The target is DNA polymerase III subunit alpha from Gammaproteobacteria: MSTEDYLVKRAKEGLEERLAFLFPDEEERVKRRPEYDERLETELQVINQMGFPGYFLIVMEFIQWSKDNGVPVGPGRGSGAGSLVAYALKITGPRSAGI

The starting nanobody, numbered sequentially along the chain: QVQLVESGGGLVQPGGSLRLSCAASGSSFSSKDMGWYRQAPGKQRELVAHILSNGYITYADSVKGRFTISRDNAKNTVYLQMNSLKPEDTAVYYCNEIDPEALGGSISEFLASASWGQGTQVTVSS

Predicted complex (target, then binder):
Amino acid sequence: MSTEDYLVKRAKEGLEERLAFLFPDEEERVKRRPEYDERLETELQVINQMGFPGYFLIVMEFIQWSKDNGVPVGPGRGSGAGSLVAYALKITGPRSAGI
Amino acid sequence: QVQLVESGGGLVQPGGSLRLSCAASGSSFSSKDMGWYRQAPGKQRELVAHILSNGYITYADSVKGRFTISRDNAKNTVYLQMNSLKPEDTAVYYCNEIDPEALGGSISEFLASASWGQGTQVTVSS
């Protein structure tokens, strides 16, 4: 599996989890899902086209490793309404969920 | 404005070694994520290695065990030690600097924050 395809896979899996958090009500989640899916795909295409799938994956892996080992994650890797891919990969926290 | 200047490329025989350096200026280097990418003719640019500001490191599978990335924050420099070189390592090698805080912005802001050097040619041939 290419790095590009792996990024897409992990981002889609992470978005599913994030949507359940953002919209606990299933009816609202189903209604909102297409706009999130469309934005995720657009961002993934840009990230992959510009050659950065590896960078997003390493940051995701570092953050996950830190959480699994009880290591504090250092200064924020951004805040506010930003990349949906970064949010889906758990790089940014809930306040970065804006669409 | 960030400037990245690579050096250390050249022609080497298979099995040989090279050490690439990338000197950065115009940024707070110690807070940046640094990386090496490469692009062979007719191919897409690909990740070789990253070293995050906190020292976390990863390598492409194709170079694991042969290449070592390191950084010296006092010299604002990132290095790539390349050992056991193969013809398939032939490429232009690019230094990359990313502001990790830009991950909190839009994709456009992230892309605008990424800086690239001009590249240094590495050729592995008998």
């Amino acid at each position: 599996m290419s790095t590009e395809d792996y990024l897409v896979k992990r981002a889609k899996e992470g978005l599913e989890e994030r949507l359940a958090f953002l919209f606990p009500d299933e009816e609202e989640r189903v209604k909102r899902r297409p706009e999130y899916d469309e934005r995720l795909e657009t961002e993934l295409q840009v990230i992959n086209q510009m050659g950065f799938p590896g960078y997003f994956l390493i940051v995701m892996e570092f953050i996950q490793w830190s959480k699994d080992n009880g290591v504090p994650v250092g200064p924020g890797r951004g805040s506010g309404a930003g990349s949906l891919v970064a949010y889906a990969l758990k790089i940014t926290g809930p306040r970065s969920a804006g669409i | 404005q960030v400037q990245l200047v690579e050096s250390g490329g050249g022609l080497v025989q298979p099995g040989g070694s090279l050490r690439l350096s990338c000197a950065a200026s115009g940024s707070s280097f110690s807070s940046k994520d640094m990386g090496w990418y490469r692009q062979a003719p007719g191919k897409q640019r690909e990740l070789v290695a990253h070293i995050l500001s906190n020292g976390y490191i990863t390598y492409a599978d194709s170079v694991k065990g042969r290449f070592t990335i390191s950084r010296d924050n006092a010299k604002n420099t990132v290095y790539l030690q390349m050992n056991s070189l193969k013809p398939e390592d032939t490429a232009v090698y690019y230094c990359n600097e990313i502001d990790p805080e830009a991950l909190g912005g839009s994709i456009s802001e992230f892309l605008a924050s990424a800086s690239w050097g001009q590249g240094t040619q590495v050729t592995v041939s008998s």

Nothing here has been measured: all structures and effects on binding are a model's predictions.

## Mutant 1: positions 104 and 110

In the nanobody's CDR3, Gly104 goes to His and Phe110 to Leu. The glycine skims the target loop from Arg77 to Gly82, while the phenylalanine rests against target Phe52, Tyr55 and Phe56.

So, this variant versus the parent sequence, here the starting nanobody: the variant is predicted to bind more weakly, and is dropped. His104 hydrogen-bonds to the backbone of target Pro75, but binder Asp33 loses its salt bridge to target Arg77, and Leu110 reaches only target Phe56. Leucine may be too small to span the aromatic cluster.

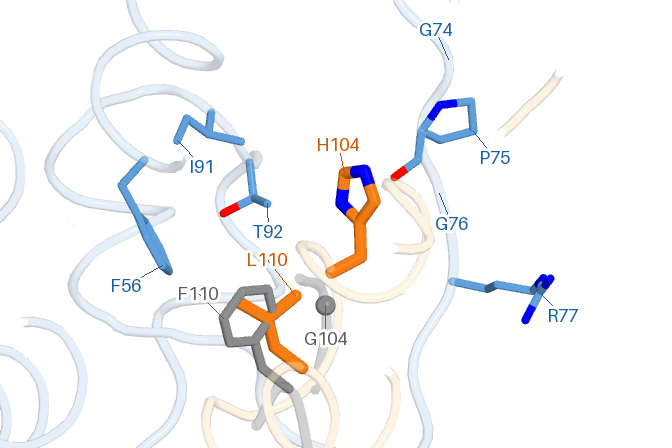
Gly104 to His and Phe110 to Leu near target Phe56, Pro75 and Arg77, with old side chains gray, new ones orange and target residues blue. The close-ups each come from a single predicted structure, whose polar contacts are dashed; a bond that most other predictions lack is treated as absent in the text.

## Mutant 2: positions 104, 111 and 114

Gly104 goes to Thr, Leu111 to Val and Ala114 to Arg, all in CDR3. Leu111 touches target Met50 and Phe52, and Ala114 also meets that phenylalanine.

The mutant is expected to bind much less avidly than the parent sequence, which stays. Thr104 presses against target Gly76 and Ser79, Val111 keeps only Met50, and Arg114 sits against Phe52. Binder Leu103 also loses target Arg77 and Ile91. Crowding at the loop and poorer hydrophobic cover are both plausible causes.

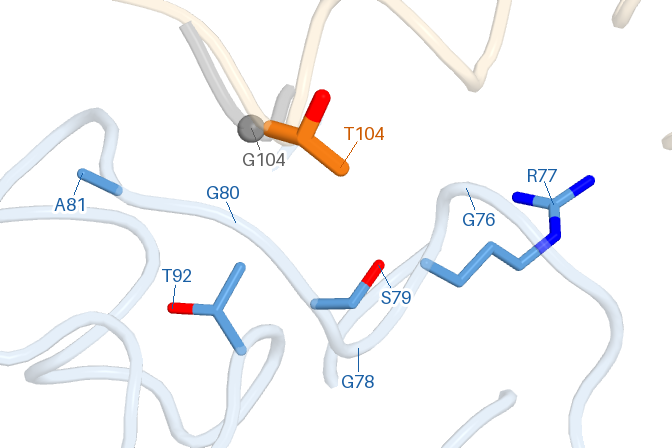
Gly104 to Thr beside target Gly76 to Ala81 and Thr92.

## Mutant 3: positions 58 and 96

Thr58 in CDR2 goes to Ile, and Asn96 in CDR3 to Trp. They contact target Ile58 and, faintly, target Phe52, respectively.

Against the parent sequence the prediction is worse, so neither is kept. The isoleucine retains threonine's partner. Trp96 reaches target Phe52 and Tyr55, but binder Ile98 and Ala114 lose Phe52, suggesting that the large ring displaces its neighbors.

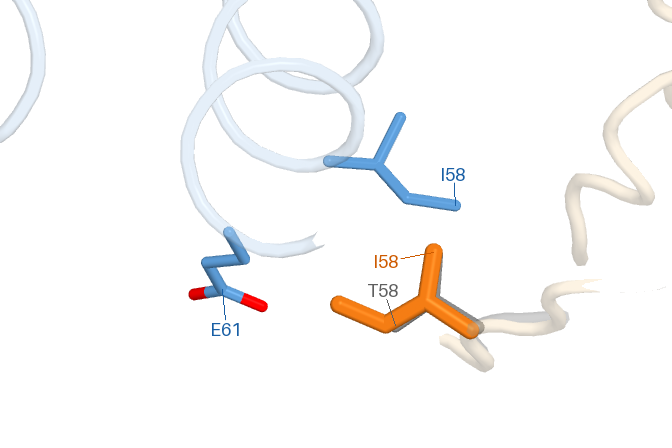
Thr58 to Ile near target Ile58 and Glu61.

## Mutant 4: positions 33 and 100

Asp33 in CDR1 goes to Pro, and Pro100 in CDR3 to Ser. Asp33 hydrogen-bonds to target Tyr55 and pairs with target Arg77, which Pro100 also touches.

Variant versus parent sequence: the variant is predicted to bind far more weakly, and is discarded. The model cannot place it reliably on the target. Proline cannot reproduce aspartate's polar bonds, and serine may loosen CDR3.

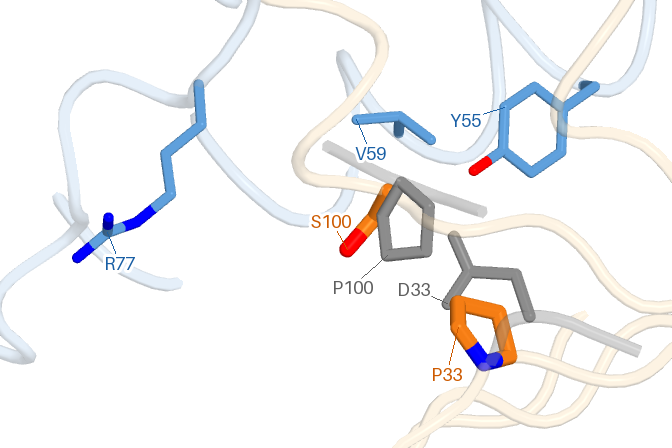
Asp33 to Pro and Pro100 to Ser, with target Tyr55, Val59 and Arg77.

## Mutant 5: positions 56 and 105

Tyr56 in CDR2 goes to Phe, and Gly105 in CDR3 to Leu. The tyrosine lies against target Ile58 and Phe62, and the glycine shares a backbone hydrogen bond with target Ser83.

This mutant is expected to bind more avidly than the parent sequence, and becomes the new parent. Binder Phe56 touches target Phe62 and Trp65, and Leu105 preserves the backbone bond. The ring may suit its aromatic neighbors, or leucine may restrain a flexible loop.

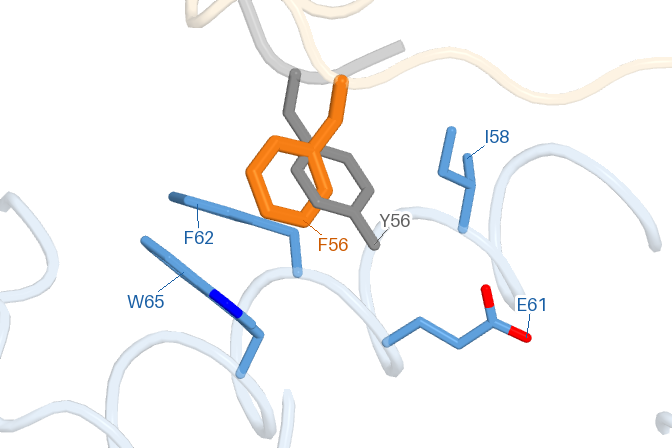
Tyr56 to Phe among target Ile58, Glu61, Phe62 and Trp65.

## Mutant 6: positions 33, 101 and 103

Asp33 goes to Leu, while Glu101 and Leu103 in CDR3 both go to Asn. Asp33 bonds to target Tyr55, Glu101 makes a backbone bond with target Gly76, and Leu103 nestles among target Tyr55, Phe56, Val59 and Ile91.

The predicted result is far worse than for the parent sequence, and the mutant is rejected. No trustworthy binding arrangement emerges. A likely problem is swapped chemistry: a nonpolar group replaces a hydrogen-bonding one, and a polar group enters a hydrophobic pocket.

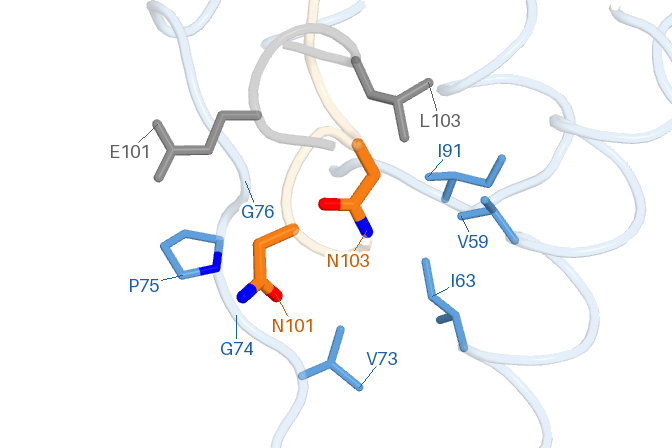
Leu103 to Asn and Glu101 to Asn near target Val59, Gly76 and Ile91.

## Mutant 7: positions 54 and 57

In CDR2, Asn54 goes to Val and Ile57 to Trp. Asn54 leans on target Phe62, while Ile57 only grazes target Ile58.

Set beside the parent sequence, the variant is predicted to bind more tightly, and both replacements carry forward. Val54 keeps the same partner and Trp57 remains peripheral. Valine plausibly suits an aromatic face better than a polar amide does, though its contribution is not isolated.

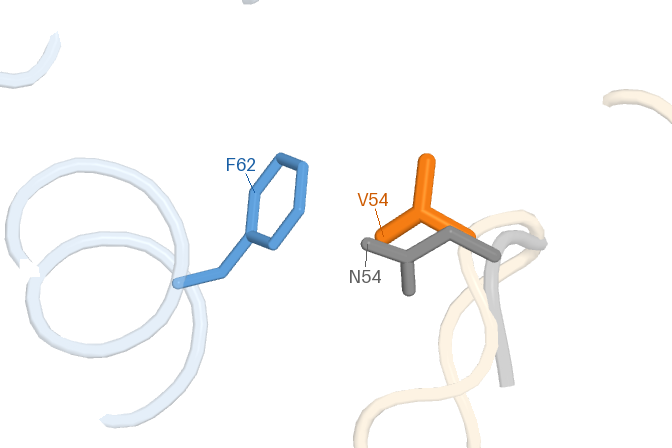
Asn54 to Val beside target Phe62.

## Mutant 8: positions 31, 58 and 114

Ser31 in CDR1, Thr58 and Ala114 each go to Ile. Ser31 has no lasting contact, Thr58 meets target Ile58, and Ala114 now scarcely reaches target Phe52.

The mutant is expected to bind more avidly than the parent sequence, and succeeds it. Ile31 stays off the interface, binder Ile58 adds target Gly54, and Ile114 settles against target Phe52. Framework Tyr37 gains a hydrogen bond to the backbone of target Gly51. Fuller hydrophobic packing probably helps, and Thr58 to Ile now looks a less likely culprit in mutant 3.

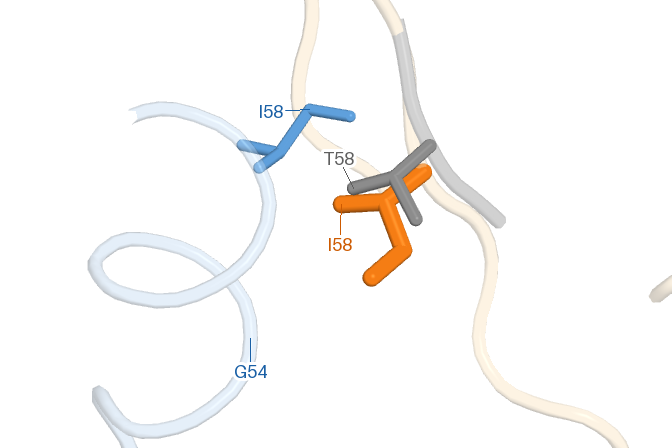
Thr58 to Ile next to target Gly54 and Ile58.

## Mutant 9: positions 105 and 114

Leu105, backbone-bonded to target Ser83, goes to Ser. Ile114, against target Phe52, goes to Tyr.

The prediction comes out far worse than for the parent sequence, which is retained. Both contacts survive, but binder Tyr37 loses its hydrogen bond, Ile107 loses target Phe56, and Leu111 shifts from target Phe52 to Val46. Tyrosine's bulk or serine's flexibility may disturb how CDR3 sits.

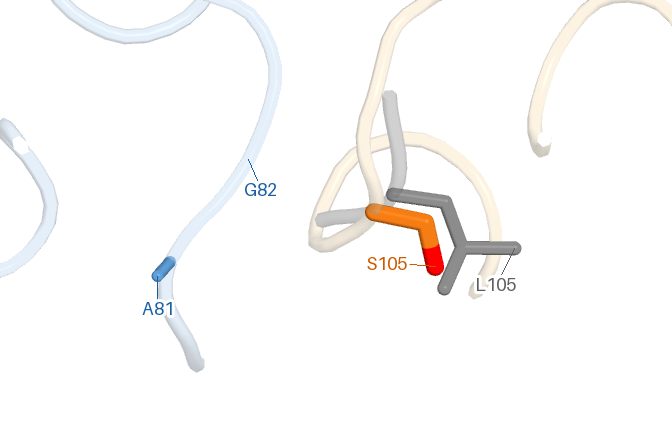
Leu105 to Ser near target Ala81 and Gly82.

## Mutant 10: positions 52 and 103

Leu52 in CDR2 and Leu103 both go to Trp. Leu52 touches target Tyr55, Ile58 and Val59, and Leu103 occupies the neighboring pocket.

So, variant versus parent sequence: predicted binding is much weaker, and the variant is dropped. Trp52 keeps only target Ile58, while Trp103 trades target Tyr55 and Phe56 for Ile63. Binder Asp33 also lets go of target Tyr55. The rings seem too large to fit around that tyrosine.

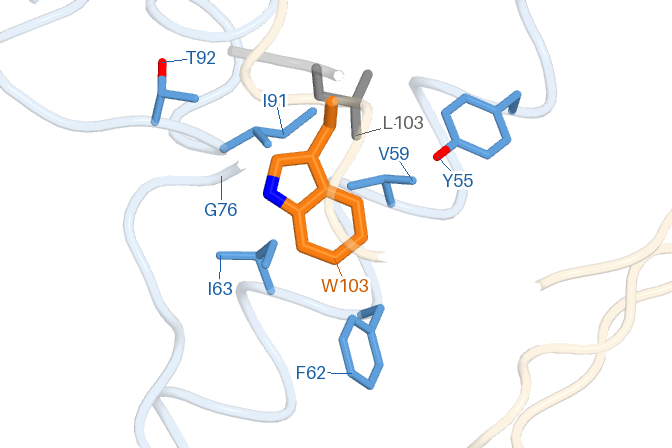
Leu103 to Trp among target Tyr55, Val59, Ile63 and Ile91.

## Mutant 11: positions 103, 106 and 114

Leu103 goes to Pro, Ser106 to Gly and Ile114 to Tyr. The leucine fills its pocket, the serine brushes target Gly82 and Ser83, and the isoleucine covers target Phe52.

This mutant is expected to bind far less avidly than the parent sequence, and is set aside. Tyr114 still meets target Phe52, but Pro103 and Gly106 make no persistent contacts, and binder Leu105 loses its backbone bond. Proline probably reshapes the loop and vacates the pocket.

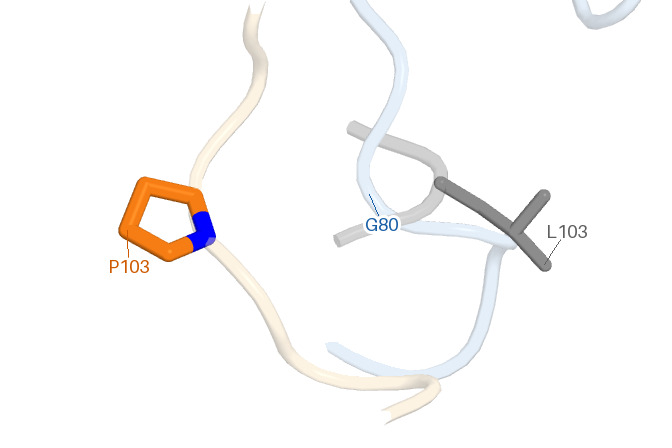
Leu103 to Pro near target Gly80, with the old binder overlaid on the new pose.

## Mutant 12: positions 58 and 110

Binder Ile58, touching target Gly54 and Ile58, goes to Val. Phe110, touching target Tyr55 and Phe56, goes to Leu.

Relative to the parent sequence the prediction is worse, so neither carries forward. Val58 loses target Gly54, and Leu110 loses target Tyr55, as in mutant 1. Both side chains stay hydrophobic, so lost reach is the likely explanation.

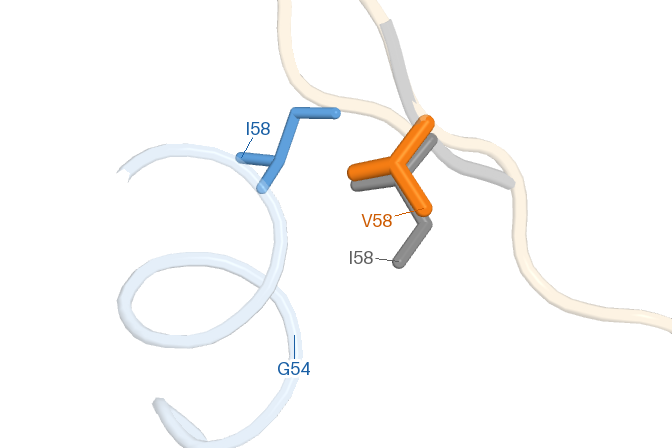
Ile58 to Val beside target Gly54 and Ile58.

## Mutant 13: positions 101, 103 and 110

Glu101 goes to Leu, Leu103 to Arg and Phe110 to Tyr. Glu101 lies against target Gly76, while the other two share target Tyr55 and Phe56.

Of variant and parent sequence, the variant is predicted to bind far more weakly, and the parent stays. Tyr110 keeps both partners. Leu101 bonds through its backbone to target Arg77, which also gains a salt bridge to binder Asp99. Arg103 bonds to the backbone of target Gly74 but abandons target Tyr55, Phe56 and Val59. New polar bonds apparently cannot make up for leaving that pocket.

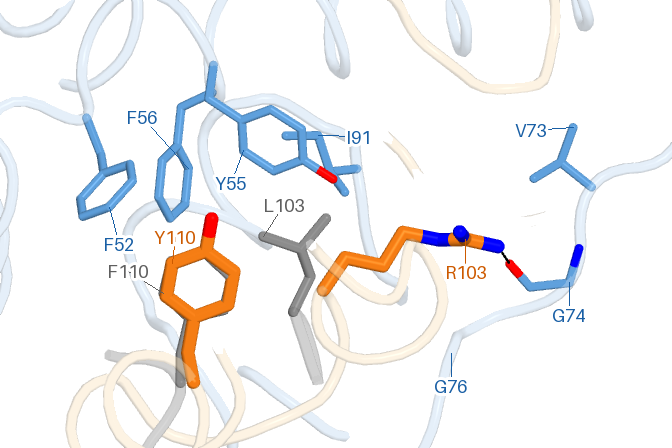
Leu103 to Arg and Phe110 to Tyr near target Tyr55, Phe56, Gly74 and Ile91.

## Mutant 14: positions 56, 98 and 103

Binder Phe56 goes to Ile, Ile98 in CDR3 to Asn, and the pocket residue Leu103 to Ala. The phenylalanine contacts target Ile58, Phe62 and Trp65, and Ile98 bridges target Phe52 and Tyr55.

The mutant is expected to bind much less avidly than the parent sequence, and is discarded. Ile56 loses target Trp65, Asn98 hydrogen-bonds to target Tyr55 but loses Phe52, and Ala103 reaches only Tyr55. Each gives up hydrophobic contact, so the cost may be shared.

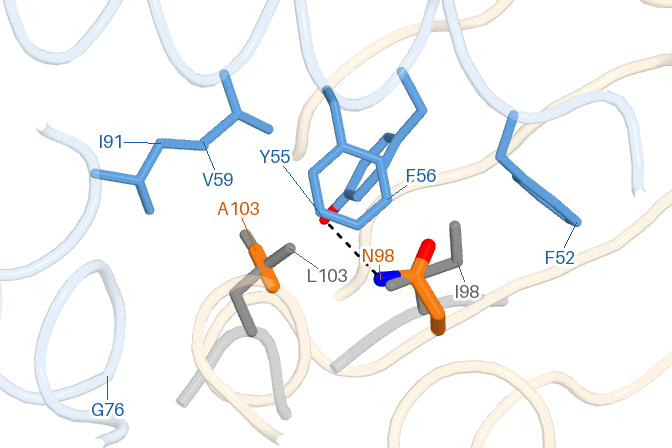
Leu103 to Ala and Ile98 to Asn near target Phe52, Tyr55, Val59 and Ile91.

## Mutant 15: positions 98 and 107

Ile98, between target Phe52 and Tyr55, goes to Leu. Ile107 in CDR3, against target Glu43, Val46, Ile47, Phe56 and Ser83, goes to Val.

The prediction is about equivalent to that for the parent sequence, which remains. Leu98 keeps both partners, and Val107 holds target Glu43, Val46 and Ile47. These sites seem to tolerate similar aliphatic shapes.

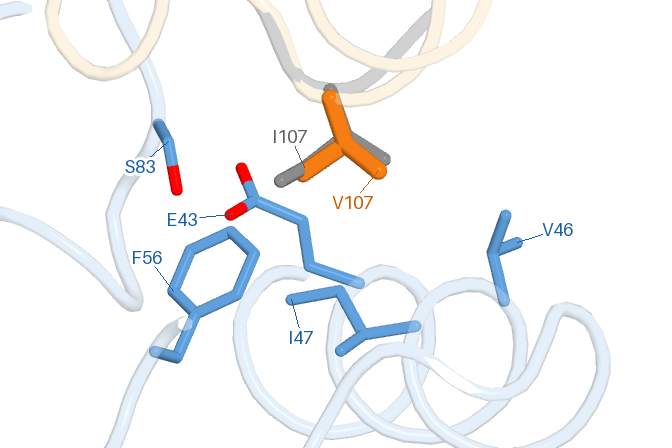
Ile107 to Val among target Glu43, Val46, Ile47, Phe56 and Ser83.

## Mutant 16: positions 33 and 106

Asp33, hydrogen-bonded to target Tyr55, goes to Asn. Ser106, lightly touching target Gly82 and Ser83, goes to Gly.

Variant versus parent sequence: they are predicted to bind about equally, so the parent stands. Asn33 preserves the hydrogen bond and Gly106 stays marginal. With the salt bridge to target Arg77 already absent from the parent, position 33 appears to need hydrogen bonding more than charge.

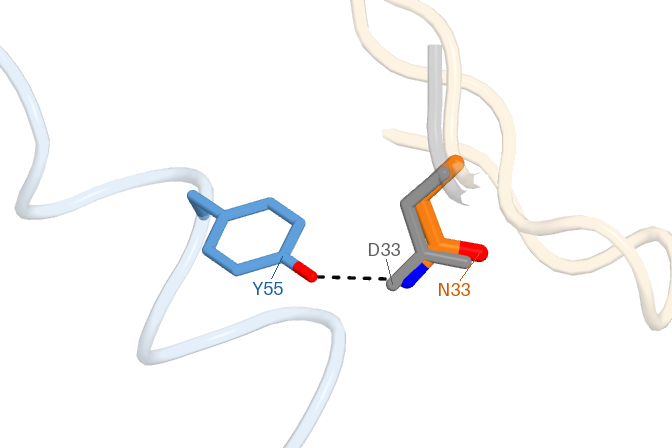
Asp33 to Asn beside target Tyr55.

## Mutant 17: positions 56, 58 and 101

Binder Phe56 goes to Tyr, Ile58 to Gly and Glu101 to Ala. The first two cover the target helix between Gly54 and Trp65, and Glu101 touches target Gly76.

This mutant is expected to bind less avidly than the parent sequence, and is dropped. Tyr56 keeps the ring's contacts and adds target Glu61, but Gly58 and Ala101 hardly reach the target. The two truncations are the likelier cause.

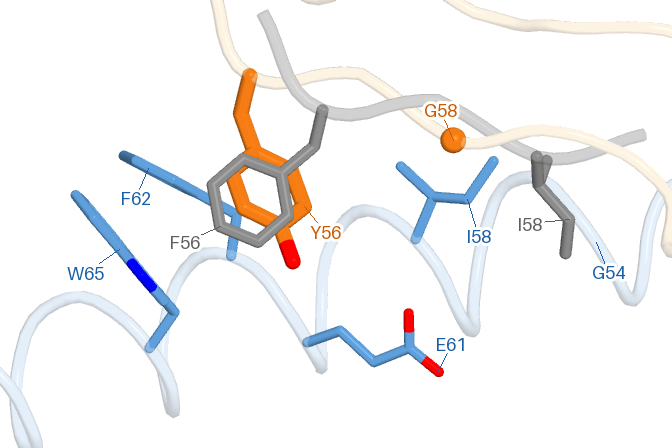
Phe56 to Tyr and Ile58 to Gly along target Gly54, Ile58, Glu61, Phe62 and Trp65.

## Mutant 18: positions 56 and 104

Binder Phe56, against target Ile58, Phe62 and Trp65, goes to Tyr. Gly104, grazing target Gly82 and Thr92, goes to Ala.

The predicted result roughly matches the parent sequence, which is kept. Tyr56 again adds target Glu61, and Ala104 makes only light contact. Either ring seems acceptable, hinting that Leu105 mattered in mutant 5.

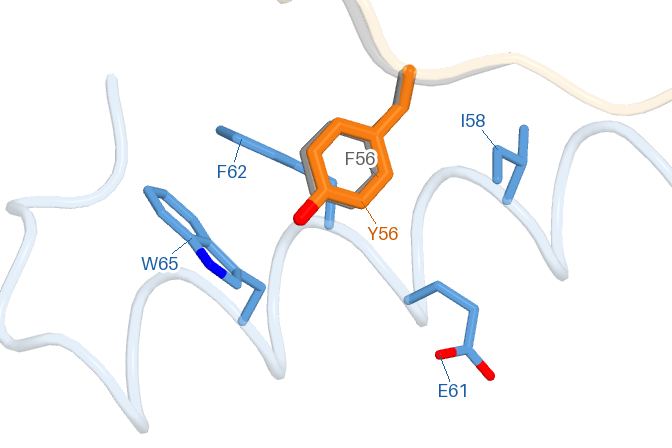
Phe56 to Tyr among target Ile58, Glu61, Phe62 and Trp65.

## The best design

Mutant 8 is the best overall, with a confidently modelled interface and much better predicted binding than the start. It carries Ser31 to Ile, Asn54 to Val, Tyr56 to Phe, Ile57 to Trp, Thr58 to Ile, Gly105 to Leu and Ala114 to Ile.

Its sequence is: QVQLVESGGGLVQPGGSLRLSCAASGSSFSIKDMGWYRQAPGKQRELVAHILSVGFWIYADSVKGRFTISRDNAKNTVYLQMNSLKPEDTAVYYCNEIDPEALGLSISEFLASISWGQGTQVTVSS

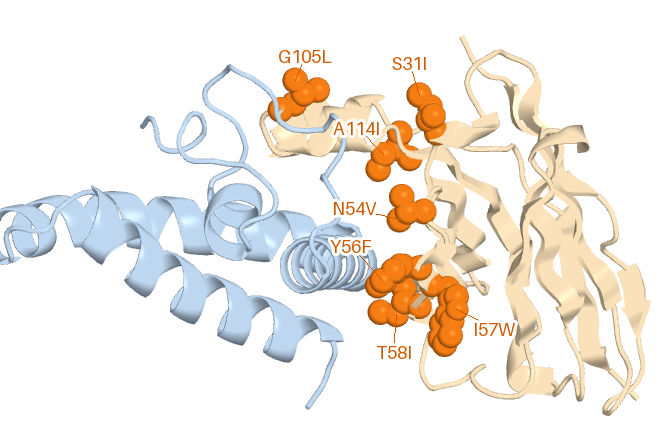
The whole complex, with the target pale blue, the binder pale orange and side chains that differ from the start as orange spheres.

## What this target wants

The predictions favor closely fitted hydrophobic side chains over the target's helices, although replacements always came in groups, so individual preferences are inferred. In CDR3, they favor Leu103 in the pocket of target Tyr55, Phe56, Val59 and Ile91, with Phe110 alongside. Medium aliphatic residues at binder positions 98, 111 and 114 surround target Phe52, and Ile or Val at 107 meets target Val46 and Ile47. Along the target helix from Gly54 to Trp65, the favored CDR2 has Leu52, Val54, an aromatic ring at 56 and Ile58.

For polar contacts, the predictions favor Asp or Asn at binder position 33 facing target Tyr55, and a backbone bond from Leu105 to target Ser83, with a small residue at 104 beside it. They disfavor mutants that replace Leu103, shorten positions 58, 110 or 111, put bulky rings at 52, 96 or 114, or exchange hydrophobic packing for extra polar bonds.